Nanobody substitutions against bacterial MsrB

The target is bacterial peptide methionine sulfoxide reductase MsrB, an enzyme that repairs oxidized methionine.

Target sequence: MIGEDASTAQQSDSLVQSINQRFLKKDSESLKQALTPLQYEVTQHAGTEPPFRNEYWDHHAEGIYVDIVSGEPLFASVHKFNSGTGWPSFYRPISEQYMQFKTDYELWMPRTEVRSRYADSHLGHVFNDGPAPTGLRYCINSASLKFIAKQDMQAAGYGEWLALFESDAQS

The site combines strand residues, including Arg111, His125, Phe127 and Cys139, with loops that carry Thr85, Trp87, Trp108, Met109, Asn128 and Asp129.

The binder is a 117-residue nanobody, which starts as: EVQLVESGGGLVQPGRSLTLSCAASGFTFRFYAMGWYRQAPGKQRELVAAIFSGITYYADSVKGRFTISRDNAKNSIYLQMNSLRPEDTALYYCAAKDPHHGKIVYWGQGTQVTVSS

Modelled complex:
Amino acid sequence: MIGEDASTAQQSDSLVQSINQRFLKKDSESLKQALTPLQYEVTQHAGTEPPFRNEYWDHHAEGIYVDIVSGEPLFASVHKFNSGTGWPSFYRPISEQYMQFKTDYELWMPRTEVRSRYADSHLGHVFNDGPAPTGLRYCINSASLKFIAKQDMQAAGYGEWLALFESDAQS
Amino acid sequence: EVQLVESGGGLVQPGRSLTLSCAASGFTFRFYAMGWYRQAPGKQRELVAAIFSGITYYADSVKGRFTISRDNAKNSIYLQMNSLRPEDTALYYCAAKDPHHGKIVYWGQGTQVTVSS
């Protein structure tokens, strides 16, 4: 493959444009082409996926989960726990800067919907019945997530989040 | 096998009290929203009370008279019905709703409550 583009100025502008576009939401037609029907329905129309028949409910590899639409870093394997519900569950996000919270009433009473901040993807809901240390359970649709394995994080541009794994002893 | 089993219904005089119970099995009880519905003769089934994660809901017609409660250790919910009126006469159903989907997923068979002189 060729090296960097033709000039340093062009390369810098491309990096800035790439970073700025990294979290920008594409139009509806582009999303339909890039996403499966289920991914589109879940992220764009708050659809849901079957319990125990989704990609990450039983997934245990080390890494992070990013927004399937924008790539924003959302959850990490070190925060994942087995809830027994059949969906991937986390007791906290990587960072609240990538989260939005909205109230909905579809469950007879208020509950807290979780959406990604930049792509505005429906992710799932957060409940107060989770484990220590937070007491929270983020119940998330696998269809909203793409897993990036720990060994791929640097190359994929997520190196700043590798620090999440330093406290778990050396691998 | 999933089961919701109601009990505690009966014939009572107006102004008296009853406690309904619903015992659940076959699913992870603590993660489900639980509710009581009732269906009077000739009427549609209506939500009476619901409970999830420490939050409760009551239909206006029963506020202040009925109390829903939940014991996750016993996989059970209860409906304390005070100051009963003839209008409370109905078949009372326990229901479980998946909080992720927001859909009713399980129904009990019902227990009859009859309030008459």

All structures and effects on binding described here come from computation rather than measurement. Each round makes one substitution in the parent, the best design so far, and is judged against it.

What does D98Y, in the binder's CDR3, do to the starting design? It is predicted to be harmful. A small acid becomes a bulky aromatic residue, but neither version can be placed reliably on the target, so no contact explains the result. The parent keeps Asp98.

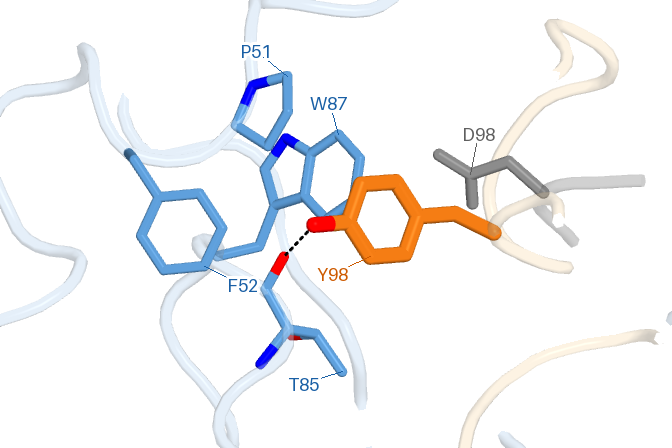
D98Y is shown with the old side chain in gray, the new one in orange, and target Pro51, Phe52, Thr85 and Trp87 in blue. Only one of the repeated predictions is pictured each time, with dashes for its possible hydrogen bonds; only those that persist from model to model count as bonds in the text.

How does M34F, in CDR1, fare? This substitution is predicted to be harmless, with no clear gain either. The binding geometry is uncertain with both methionine and phenylalanine, and the starting design remains the parent.

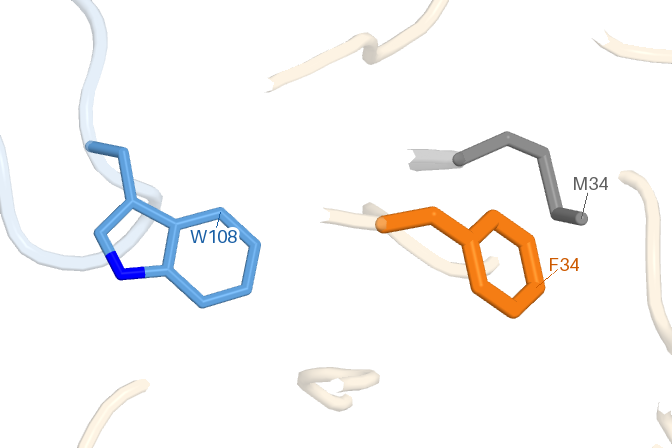
M34F is shown with target Trp108.

What follows from S53Q in CDR2? It is expected to enhance affinity greatly. The serine version has no dependable placement, whereas the binder now settles on the site with Gln53 hydrogen bonding to target Asn128 and Asp129. Glutamine's longer reach probably brings its amide to polar partners that serine would struggle to meet. This variant becomes the parent.

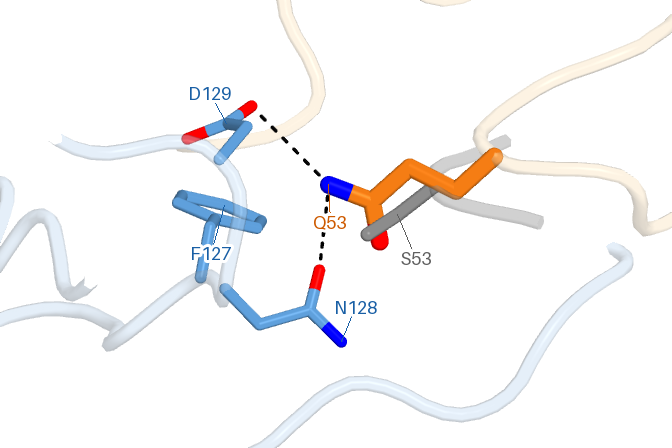
S53Q is shown with target Phe127, Asn128 and Asp129.

What happens when H100F exchanges one ring for another in CDR3? A large reduction in affinity is expected. Binder His100 rests against target Trp87, Gly124 and Cys139, and hydrogen bonds to His125, Asn141 and the Cys139 backbone, while its own backbone bonds to Arg111 and His125. Phenylalanine occupies the same area and also touches target Thr48, but only the backbone bond to Arg111 survives. This pocket appears to need histidine's ring nitrogens as well as its shape, and His100 stays.

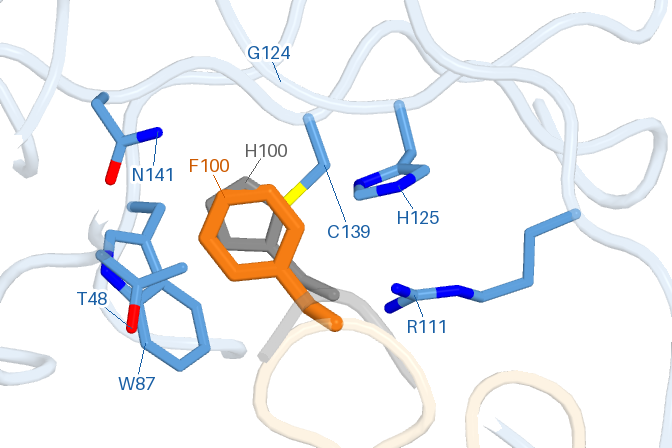
H100F is shown among target Trp87, Arg111, His125, Cys139 and Asn141.

Does V105A, in CDR3, make a difference? It is predicted to be helpful and is carried forward. Neither valine nor alanine keeps a lasting contact with the target, so the interface offers no explanation. An effect on how the loop sits is possible.

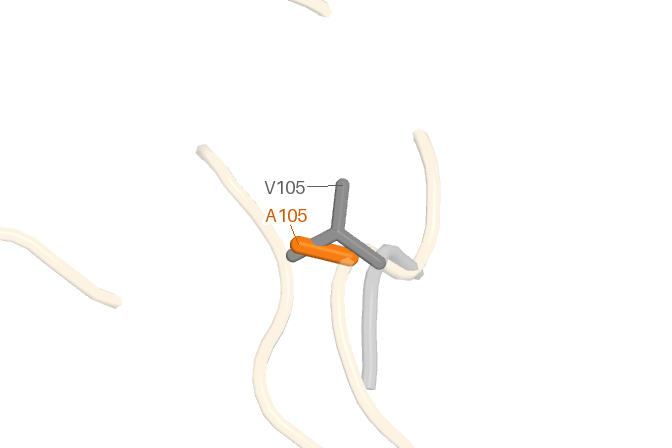
V105A is shown with no target residue near enough to draw.

What is the effect of Y32D in CDR1? It is predicted to be very harmful, so the parent stands. Binder Tyr32 lies against target Thr85, and with aspartate the nanobody can no longer be positioned with confidence. A short, charged side chain probably cannot replace the ring's broad packing surface.

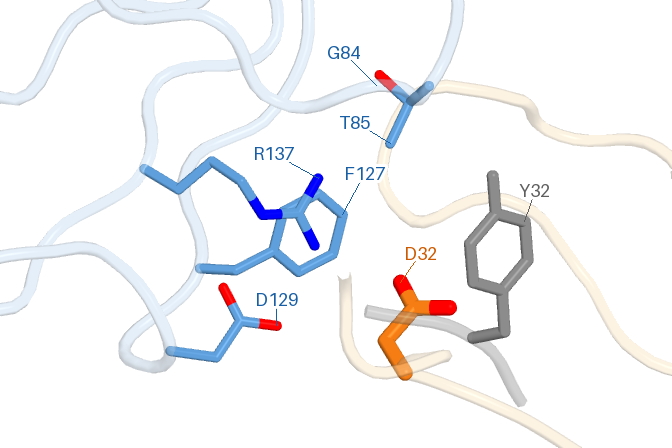
Y32D is overlaid on the parent's pose, with target Gly84, Thr85, Phe127, Asp129 and Arg137.

How does the charge reversal R30E, also in CDR1, turn out? It is expected to reduce affinity sharply and is set aside. Binder Arg30 leans on target Asp129 and hydrogen bonds to its backbone, while the glutamate variant has no reliable binding geometry. Losing those contacts is a likely cause, and placing one acid near another may add repulsion.

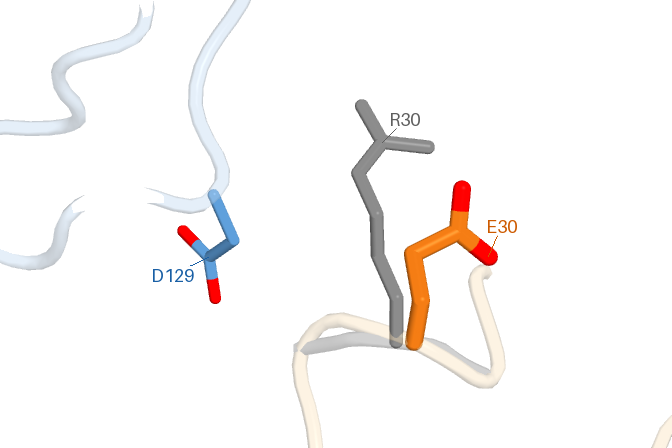
R30E is overlaid on the parent's pose beside target Asp129.

What comes of D98G in CDR3? The substitution is predicted to be strongly harmful, and Asp98 is retained. In this parent it sits against target Trp87, but with glycine the complex becomes uncertain. Since tyrosine also fared worse in the starting design, aspartate's particular size and polarity may suit this part of the loop.

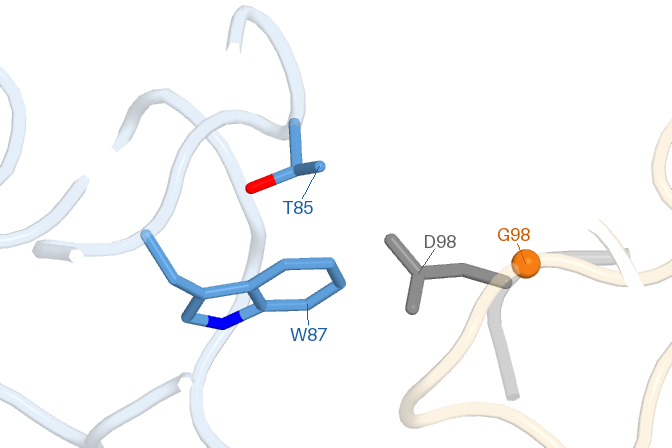
D98G is shown with target Thr85 and Trp87.

Where does Y57R, in CDR2, leave the design? Affinity is expected to fall steeply, and the parent is unchanged. Like tyrosine, arginine contacts target Trp108, and binder Lys97 gains a contact with target Leu107. However, binder Arg30, Tyr32 and Ile55 lose their packing against target Asp129, Thr85 and Trp108, respectively. The tyrosine may help hold the nanobody at an angle that suits these other residues.

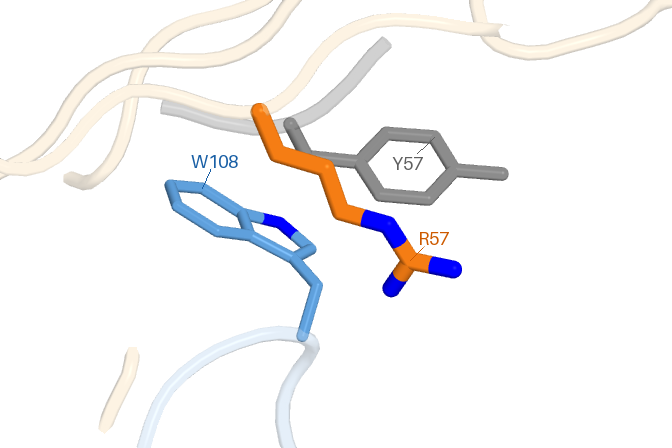
Y57R is shown with target Trp108.

What if R30G removes that CDR1 side chain altogether? This is predicted to be very harmful, and Arg30 remains. Arginine's hold on target Asp129 gives way to a complex with no trustworthy arrangement. Glycine is uncharged, so repulsion cannot explain both results at this position, and the loss of arginine's own contacts is the simpler inference.

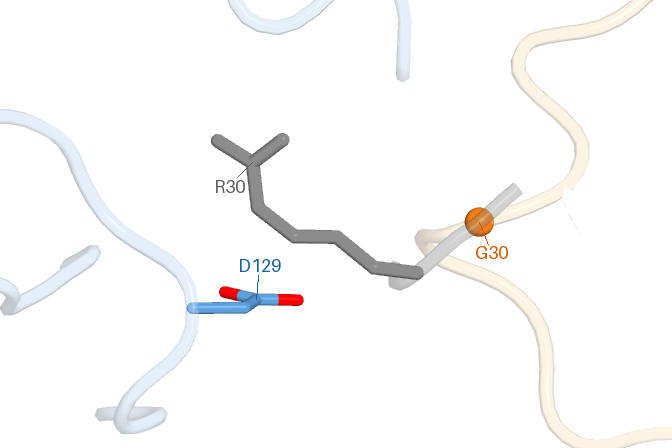
R30G is shown with target Asp129.

How does the design respond to F52V in CDR2? The substitution is expected to reduce affinity greatly and is dropped. Binder Phe52 nestles against target Trp108, Met109 and Phe127, whereas the valine variant cannot be placed with confidence. Valine is also hydrophobic, but it is probably too short to span this patch.

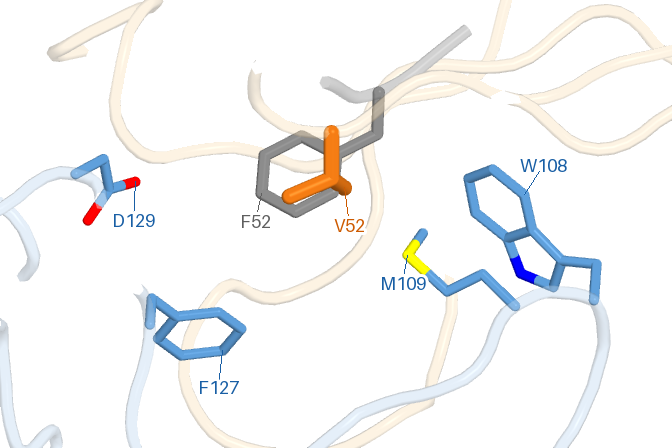
F52V is shown with target Trp108, Met109, Phe127 and Asp129.

What does K97L do in CDR3? It is expected to enhance affinity, and it joins the parent. Binder Lys97 has no persistent target contact, while leucine just grazes target Leu107 and Met109. Elsewhere, binder His101 gains packing against target Pro51, and binder Ile55 loses its contacts with target Trp108 and Met109. A nonpolar side chain plausibly suits these neighbors better, although so light a touch may not explain the whole gain.

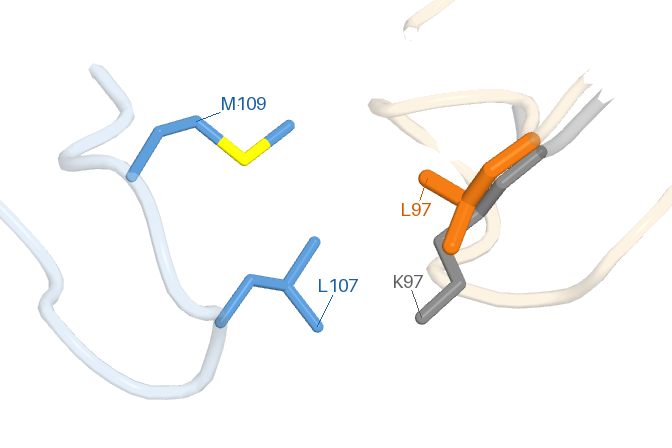
K97L is shown with target Leu107 and Met109.

How does F31L, in CDR1, compare with the parent? It is predicted to be harmful, so Phe31 is kept. The ring covers target Ser83, Thr85, Asp129 and Arg137. Leucine meets all of these except Ser83, and binder Arg30 stops packing against target Asp129. The wider aromatic face seems to fit this surface more fully.

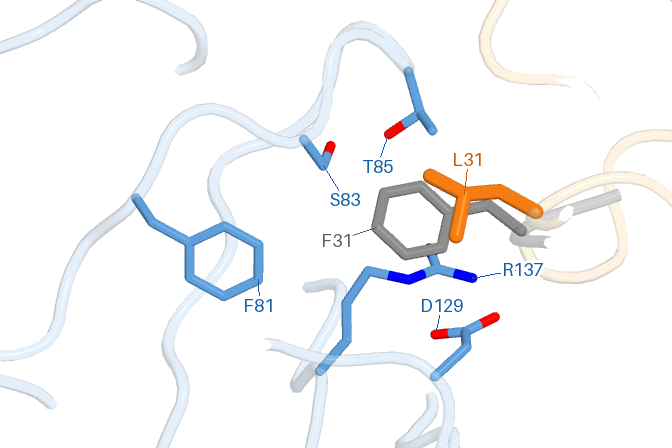
F31L is shown with target Phe81, Ser83, Thr85, Asp129 and Arg137.

What results from Y32T in CDR1? A large loss of affinity is expected, and the parent keeps Tyr32. Where tyrosine rests on target Thr85, threonine leaves the binding geometry unresolved. Both a neutral and an acidic replacement do poorly, which suggests that the missing ring matters more than charge.

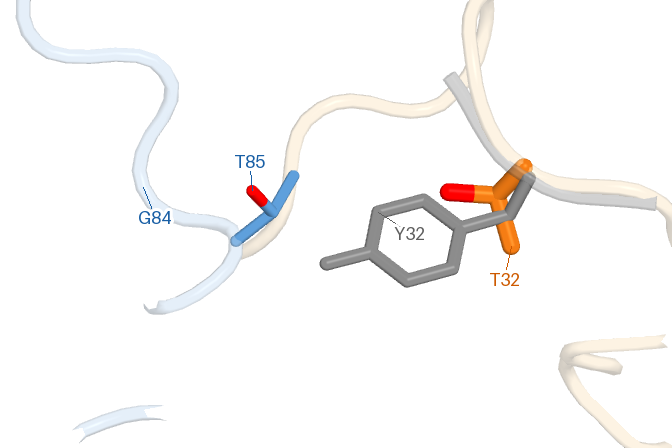
Y32T is overlaid on the parent's pose, with target Gly84 and Thr85.

What about F52K in CDR2? It is predicted to be highly harmful and is not kept. Lysine preserves the contacts with target Met109 and Phe127 and adds a hydrogen bond to the Pro110 backbone, but it loses Trp108, which binder Leu47 now touches. Binder Gln53 packs against target Asn128 and Asp129 but forfeits its hydrogen bond to Asp129, and binder Arg30 and Tyr32 lose their packing on target Asp129 and Thr85. Together with the valine result, this suggests that the patch needs a broad nonpolar ring.

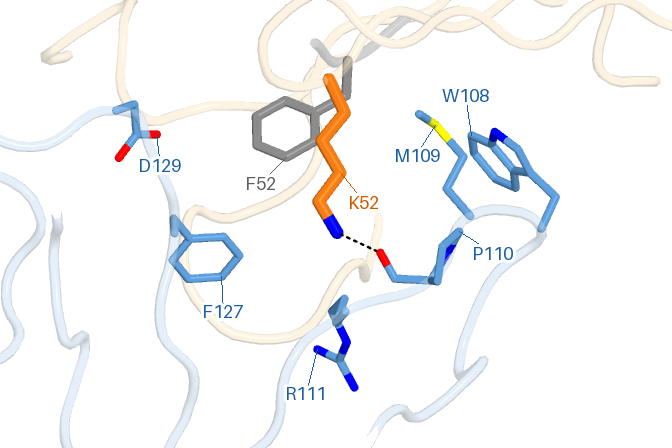
F52K is shown with target Trp108, Met109, Pro110, Phe127 and Asp129.

The best design overall carries S53Q, V105A and K97L. It has a confidently modelled interface and is predicted to bind far better than the start.

Final sequence: EVQLVESGGGLVQPGRSLTLSCAASGFTFRFYAMGWYRQAPGKQRELVAAIFQGITYYADSVKGRFTISRDNAKNSIYLQMNSLRPEDTALYYCAALDPHHGKIAYWGQGTQVTVSS

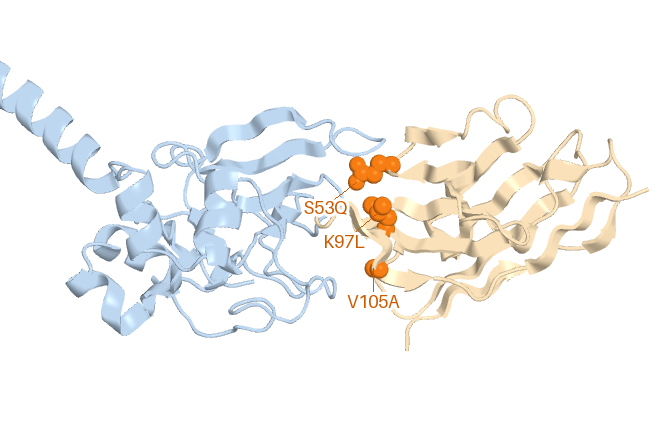
The final complex is shown with the target in pale blue, the binder in pale orange and the side chains that differ from the start as orange spheres.

Against this target, the predictions favor an interface shared by all three binder loops. In CDR1, they favor arginine at position 30 for target Asp129, and aromatic rings at 31 and 32 over the surface around target Thr85. In CDR2, they favor phenylalanine at 52 on the target's Trp108, Met109 and Phe127 patch, tyrosine at 57 against Trp108, and a glutamine amide at 53 to reach target Asn128 and Asp129.

In CDR3, they favor aspartate at 98 beside target Trp87 and histidine at 100 for its hydrogen bonds, along with leucine at 97 and alanine at 105, which have little or no direct contact. The changes to avoid, by these predictions, are trading the contacting aromatic rings for smaller or charged side chains, removing binder Arg30 or Asp98, and putting a purely nonpolar ring in place of binder His100.